The target is a nucleotidyltransferase domain-containing protein from Marivirga.

Target sequence: MDRENRNNKGTDIQNALNIAKKYRDVVSDLPHFNELWLFGSFVRGDFHKDSDLDIAVIFDNYQSKMDIQLELMRLRRNIDSRIEPHPFRKVEFNSYNPLIDEIKKYGKVIS

Starting antibody Fv, with heavy (HC) and light (LC) chains each numbered sequentially: VH: DVQLQESGPGLVKPSQSLSLTCSVTGYSISRGRILSWIRQFPGNKLEWMGYIYNDLLTNFNPSLKSRFSITRDTSKNQFFLKLNSVTTEDTATYYCTRTQNRDKYILFWGQGTSVTVSS VL: DIQLTQTTSSLSASLGDRVTISCRASQDADNRLNWYQQKPDGTVKLLIYYASNLHSGVPSRFTASGSGRDYSLAISNLEQEDIATYFCQQYWSLTWTFGGGTKLEIK

Modelled complex:
Amino acid sequence: MDRENRNNKGTDIQNALNIAKKYRDVVSDLPHFNELWLFGSFVRGDFHKDSDLDIAVIFDNYQSKMDIQLELMRLRRNIDSRIEPHPFRKVEFNSYNPLIDEIKKYGKVIS
Amino acid sequence: DVQLQESGPGLVKPSQSLSLTCSVTGYSISRGRILSWIRQFPGNKLEWMGYIYNDLLTNFNPSLKSRFSITRDTSKNQFFLKLNSVTTEDTATYYCTRTQNRDKYILFWGQGTSVTVSS
Amino acid sequence: DIQLTQTTSSLSASLGDRVTISCRASQDADNRLNWYQQKPDGTVKLLIYYASNLHSGVPSRFTASGSGRDYSLAISNLEQEDIATYFCQQYWSLTWTFGGGTKLEIK
Repeated sequence: MDRENRNNKGTDIQNALNIAKKYRDVVSDLPHFNELWLFGSFVRGDFHKDSDLDIAVIFDNYQSKMDIQLELMRLRRNIDSRIEPHPFRKVEFNSYNPLIDEIKKYGKVIS
Repeated sequence: DVQLQESGPGLVKPSQSLSLTCSVTGYSISRGRILSWIRQFPGNKLEWMGYIYNDLLTNFNPSLKSRFSITRDTSKNQFFLKLNSVTTEDTATYYCTRTQNRDKYILFWGQGTSVTVSS
Repeated sequence: DIQLTQTTSSLSASLGDRVTISCRASQDADNRLNWYQQKPDGTVKLLIYYASNLHSGVPSRFTASGSGRDYSLAISNLEQEDIATYFCQQYWSLTWTFGGGTKLEIK
């Protein structure tokens, strides 16, 4: 049980990274796309099989957060339904903010 | 090969609407593409008018927002410019273009179509 | 919005010369700056993207540099085919803008 759980967590993290890479390849076609980060429970190691894949998607800018959110949710459909996209403007992502500090401290940029 | 070709009237009277068509060959616009209209005034100044990525995600130059729109017909692989209430200041060569999605540069330019706004 | 200023609107040079074309942004463009060549017949081609990257097929005598607000395009060993107008373009802001252009002539 303990060894199997350690292997499953390592495999789950690698699977999350692979899913994030597939998502990055699709969303990088969006207007003003900048960069993408995996964060949240998968990166902190407190995930379970039903956990969301929290993905920060950074744009240089966008007009409507609602519209970009809808498109980001549409784009996950052919990849993984656990993806939870969080759009940010670059100026917003460069600001001092506890959530953004957490993403930058514990998150992983997907290149 | 990817080609974009503008078509429409070369002469429009002031206060009327300008409508132009961009016909696209070599790729499908039904997938999300950054498709723009750009105009070049006498004296060579270039102005980006706006883009459409899909029917949800659009971005228009604020100076034109209330007069300008872009639409698409994906079944004909065409996109369109409409500019309302034109004046002589709208006299220009109009280009339809496609921006490379990943690297965000304008890769494909149409040949341009000259539009004169005159009484 | 970010305005781009190309202070030299017209430039005359000789075959084999090196010329430099400047582009200054009204605020930091964070390297989201491209360079285009427009030939006398009106055709437009990409030269440089993301401030300094040479587009595939563009001769290596074209180079570019800059950051922040100040960008430049350099053309070494000028050839007859380089007769054109050169435009910078930024895509950092939601409203994309072009510089006013620099017309290059060979004397």

All structures and binding outcomes here are computed predictions, and none has been tested by experiment.

In the first trial, LC L94S is predicted to impair binding severely relative to the starting design. LC L94, in CDR-L3, packs against target H32, N61 and Y62, bridging two loops. With serine, the model finds no reliable placement for the antibody. A small polar side chain presumably cannot fill the space between these loops.

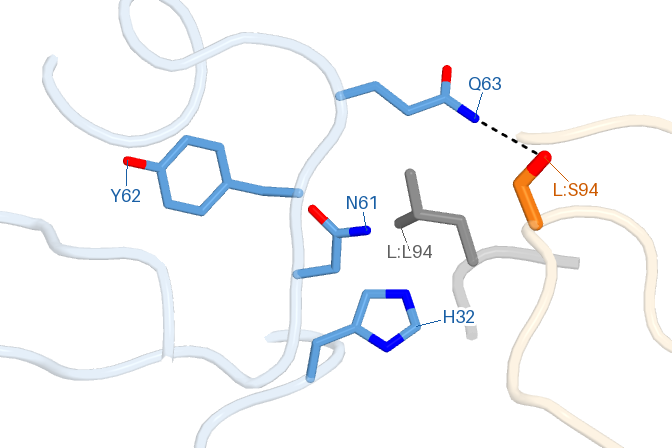
LC L94S beside target H32, N61, Y62 and Q63, with the old side chain gray, the new one orange and target residues blue. The close-ups each come from a single predicted structure, whose polar contacts are dashed; some don't hold up in repeat predictions, and the text doesn't count them.

Relative to the best design so far, still the starting one, HC Y53L makes the predicted interaction much weaker. This CDR-H2 tyrosine lies against target D29, L30 and P31, where a helix runs into a loop. The variant has no dependable bound structure. Leucine is hydrophobic but lacks the broad, flat ring that probably suits this stretch, especially the proline.

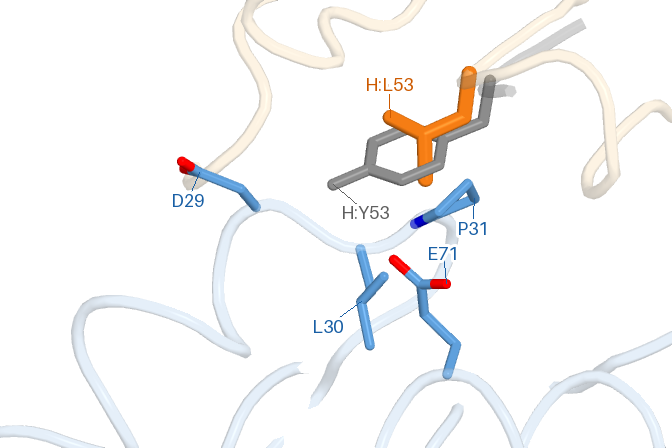
HC Y53L with target D29, L30, P31 and E71.

Versus the best design so far, the HC N54T variant is expected to be the weaker binder. The CDR-H2 asparagine hydrogen-bonds to E71 on a target helix, whereas the shorter threonine only grazes it. Nearby, HC L56 loses target D67, and HC L57 loses D67 and I68, although LC L94 gains target Q63. The hydrogen bond may help hold the whole loop against the helix.

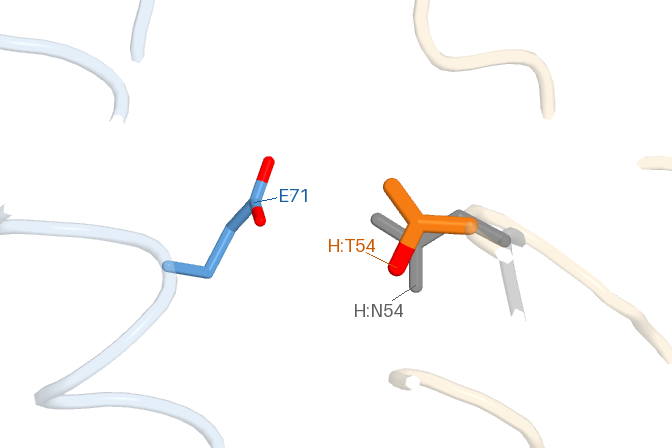
HC N54T with target E71.

In the LC L94N mutant, predicted binding is sharply diminished. Asparagine is close to leucine in size, yet the packing on target H32, N61 and Y62 gives way to an uncertain binding mode. Together with the serine result, this suggests that the site needs nonpolar surface as well as bulk.

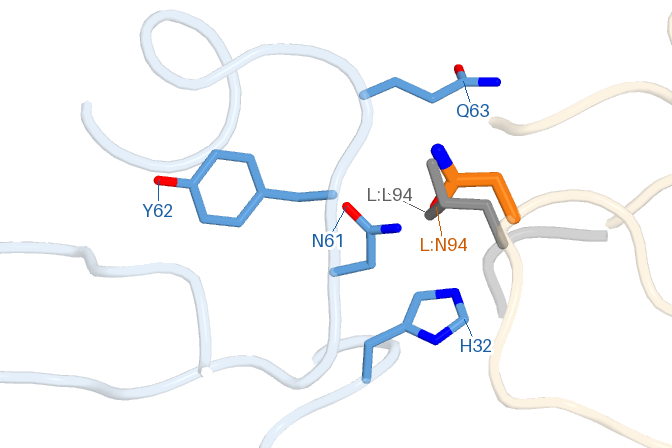
LC L94N with target H32, N61, Y62 and Q63.

With HC N101R and LC R32V together, predicted binding falls far below that of the best design so far. HC N101, in CDR-H3, rests on target D29, and LC R32, in CDR-L1, forms a salt bridge with target D60. The double mutant cannot be placed with confidence. Valine cannot make the salt bridge and arginine may crowd the D29 site, but the trial does not separate these effects.

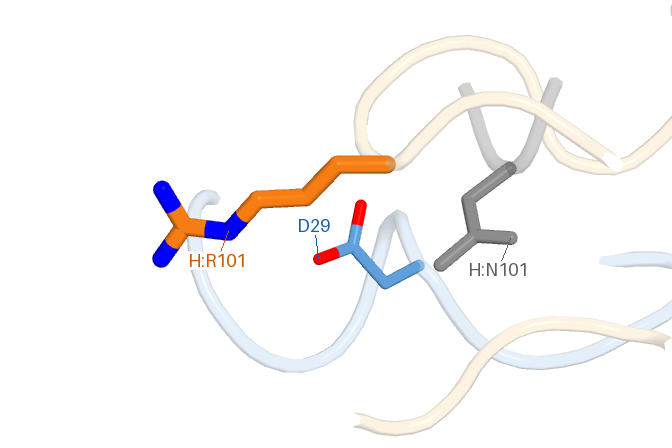
HC N101R near target D29, overlaid on the earlier design's pose.

HC K104W is predicted to make no real difference to binding. The CDR-H3 lysine donates a hydrogen bond to the backbone of target L30. Tryptophan instead packs on target P31 and H32, while LC L94 loses its contact with H32. The gains and losses appear to cancel, and the lysine stays.

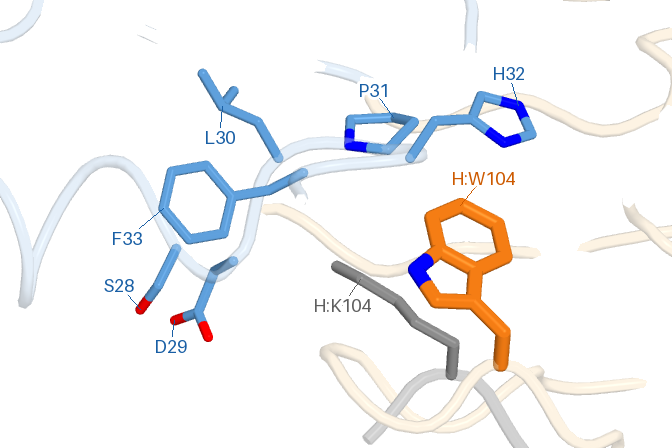
HC K104W along target S28 to F33.

Relative to the best design so far, HC L57I with LC Y91H leaves the predicted interaction neither stronger nor weaker. In CDR-H2, HC L57 packs on target D67, I68 and E71. Isoleucine keeps the last two and trades D67 for P31. LC 91, in CDR-L3, only brushes target H32 as either tyrosine or histidine, and LC L94 loses its H32 contact. The pair seems tolerated, but neither mutation is kept.

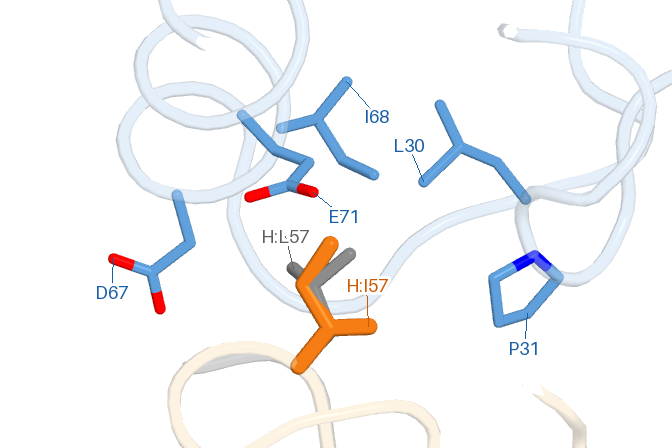
HC L57I with target L30, P31, D67, I68 and E71.

Versus the best design so far, the LC R32Y variant is modelled as a far weaker binder. The arginine that pairs with target D60 is now replaced on its own, and no convincing complex emerges. Tyrosine offers bulk and a hydroxyl but no positive charge. Valine is also uncharged, so both trials at this position are consistent with a need for the salt bridge.

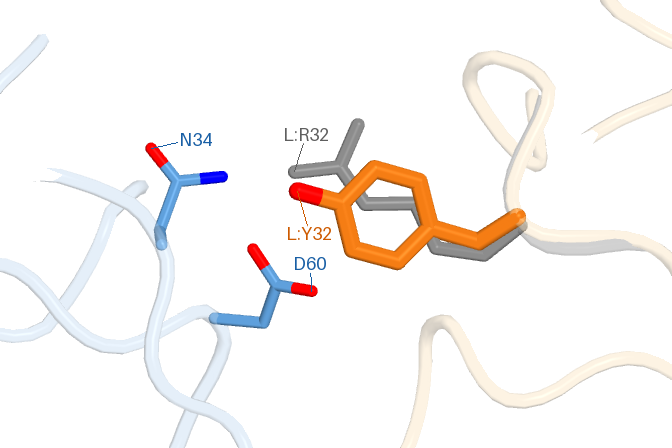
LC R32Y near target N34 and D60, overlaid on the earlier design's pose.

In the HC G32P mutant, predicted binding is enhanced, and this variant becomes the best design so far. Neither glycine nor proline at this CDR-H1 position makes a lasting contact with the target, though LC L94 gains packing on target Q63. Proline restricts the backbone and may steady the loop in a useful shape, but the contacts alone do not explain the gain.

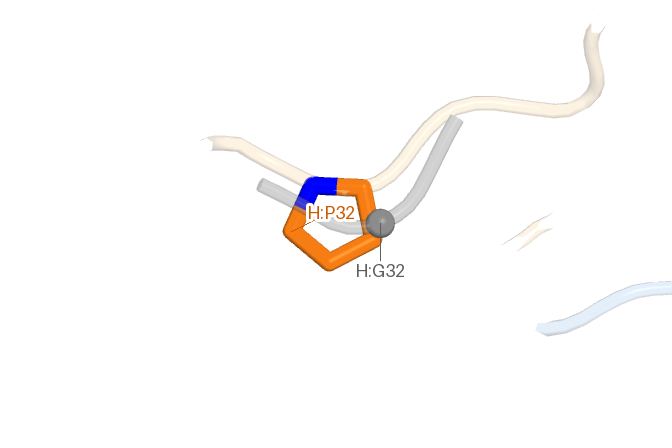
HC G32P, with no target residue close enough to be drawn.

With HC L57I and LC L94I, predicted binding is down against the best design so far. HC I57 retains target D67, I68 and E71 and adds P31, while LC I94 keeps leucine's partners, target H32, N61, Y62 and Q63. Elsewhere, LC R32 gains packing on target D60, but HC N59 loses a hydrogen bond to target Q63. That loss may matter, as may isoleucine's branching close to the backbone. Neither mutation can be blamed alone, and both leucines stay.

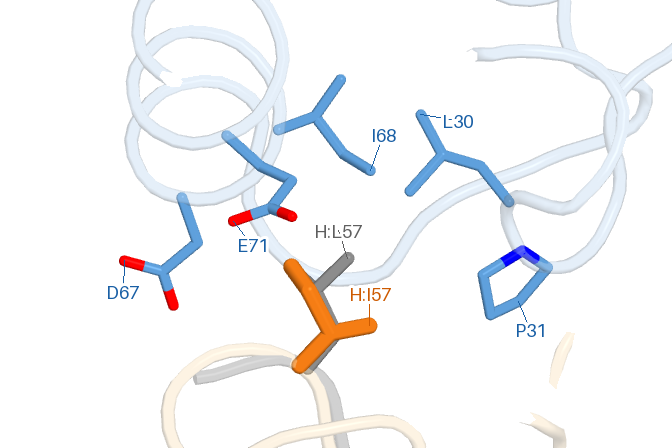
HC L57I with target L30, P31, D67, I68 and E71.

LC S93T is expected to leave binding about the same. This CDR-L3 serine has no persistent target contact, and threonine merely skims target H32. The added methyl group seems to find little to pack against, and it is not retained.

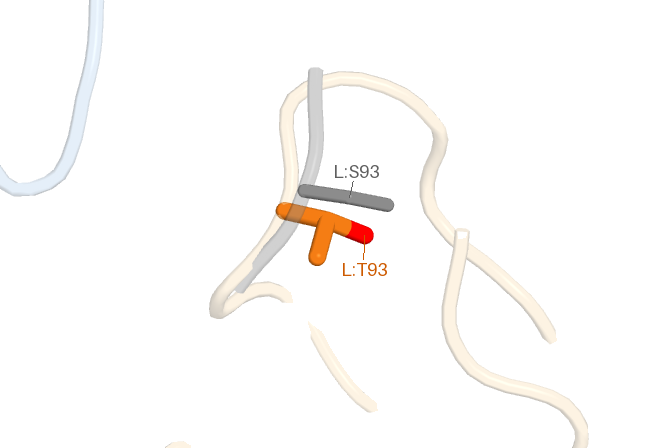
LC S93T, with no target residue near enough to be shown.

Relative to the best design so far, HC I34V makes the predicted interaction neither stronger nor weaker. Both side chains pack on target P31 from CDR-H1, so the extra carbon of isoleucine appears dispensable. The design carried forward is unchanged.

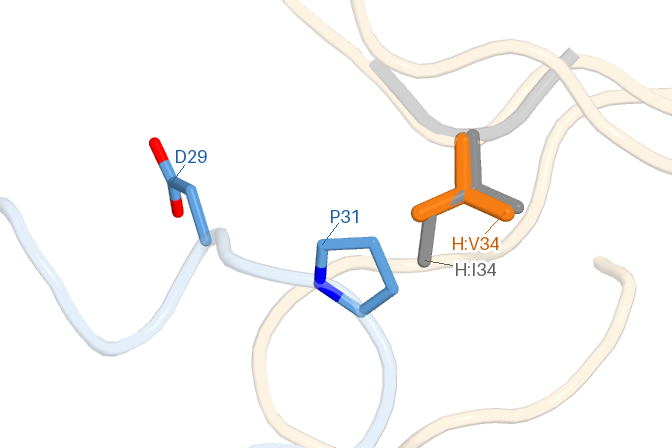
HC I34V with target D29 and P31.

Versus the best design so far, the variant with HC Y51F and LC Y91D is predicted to be a much weaker binder. HC Y51, in CDR-H2, packs on target P31 and H32 and hydrogen-bonds to H32, which LC Y91 touches only lightly. The variant's position on the target is unresolved. Phenylalanine lacks the hydrogen-bonding hydroxyl, and aspartate brings negative charge toward an acidic surface. Either change, or both, could be responsible.

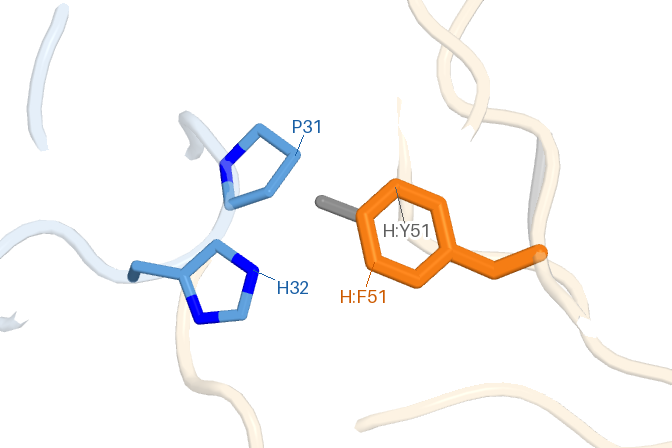
HC Y51F near target P31 and H32, overlaid on the earlier design's pose.

In the mutant carrying HC D55E and LC Y91K, predicted binding is enhanced, and both mutations are carried forward. HC 55, in CDR-H2, has no regular target contact before or after, and LC K91 has only the glancing contact with target H32 that tyrosine had. The lysine may benefit from the negative charge of nearby target D60, although no salt bridge appears. The contacts do not account for the improvement, and neither mutation can be credited alone.

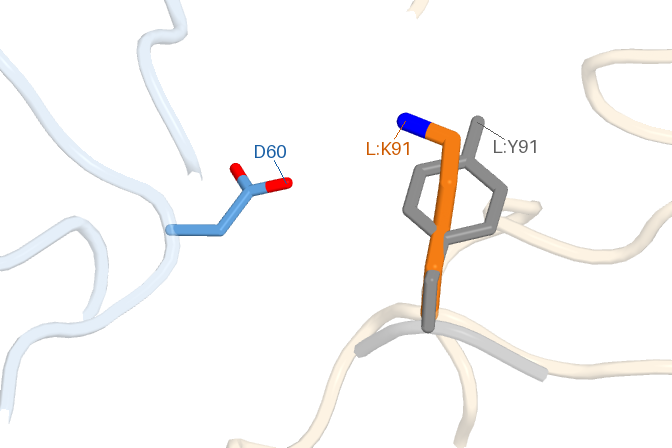
LC Y91K with target D60.

With HC Y53L and HC N59F, predicted binding is far down against the best design so far. HC Y53 covers target D29, L30 and P31, while HC N59, also in CDR-H2, sits at the fringe of target H32 and Q63. The model cannot settle on a complex. HC Y53L alone was very damaging earlier and may suffice here, so little can be concluded about the phenylalanine.

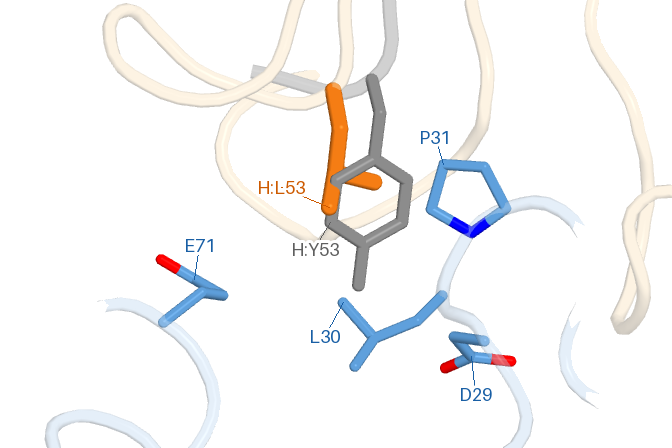
HC Y53L with target D29, L30, P31 and E71.

HC I34V, now made on the design carrying HC P32, HC E55 and LC K91, is predicted to improve binding and is kept. Valine packs on target P31 as isoleucine does, but its surroundings change. HC R33 gains packing on target D29, and HC Y53 reaches target E71. HC R102 forms a backbone-to-backbone hydrogen bond with target S28, while HC K104 loses its bond to that residue's backbone. The smaller side chain may let the loops settle closer. Because the same mutation was neutral earlier, its benefit appears to depend on the rest of the design.

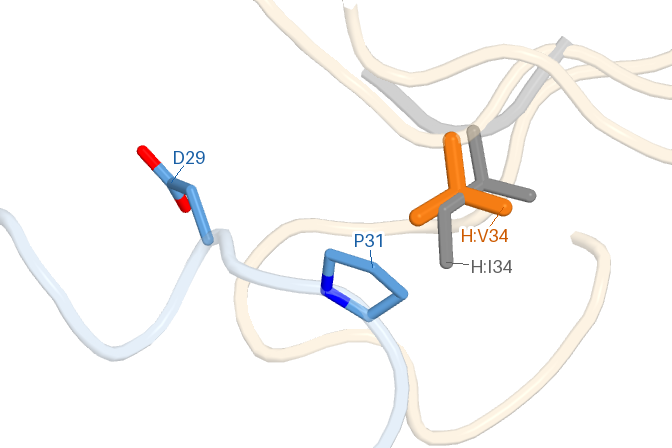
HC I34V with target D29 and P31.

The best design overall carries HC G32P, HC I34V, HC D55E and LC Y91K. It has a confidently modelled interface and is predicted to bind far better than the starting design.

Final sequence: VH: DVQLQESGPGLVKPSQSLSLTCSVTGYSISRPRVLSWIRQFPGNKLEWMGYIYNELLTNFNPSLKSRFSITRDTSKNQFFLKLNSVTTEDTATYYCTRTQNRDKYILFWGQGTSVTVSS VL: DIQLTQTTSSLSASLGDRVTISCRASQDADNRLNWYQQKPDGTVKLLIYYASNLHSGVPSRFTASGSGRDYSLAISNLEQEDIATYFCQQKWSLTWTFGGGTKLEIK

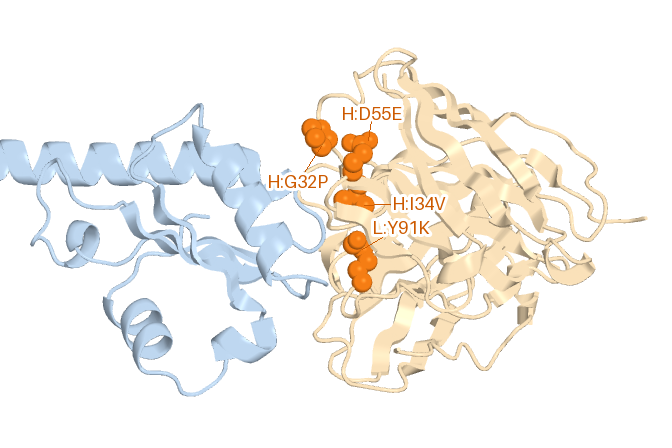
The whole final complex, with the target pale blue, the binder pale orange and side chains that differ from the start as orange spheres.

The predictions favor a binder that surrounds target P31 and H32 with rings and nonpolar side chains. That means an aromatic residue at HC 53, tyrosine at HC 51 for packing and hydrogen bonding, and a compact valine at HC 34. LC W96 also packs on H32, and leucine at LC 94 links that histidine to target N61 through Q63.

Around this core, the target's acidic residues are met by complementary partners: LC R32 pairs with D60, HC R33 pairs with D29, and HC N54 hydrogen-bonds to E71. HC L56 and L57 cover the helix that carries E71, and LC W92 covers target D60, K90 and V91. The roles of HC R33, HC L56 and both LC tryptophans rest on modelled contacts alone.

The predictions disfavor small or polar residues at LC 94, leucine at HC 53, threonine at HC 54 and loss of the charge at LC 32. They also disfavor removing the HC Y51 hydroxyl while making LC 91 acidic. They favor keeping the main contacts intact and refining the positions beside them, such as HC 32 and 34 and the HC 55 and LC 91 pair.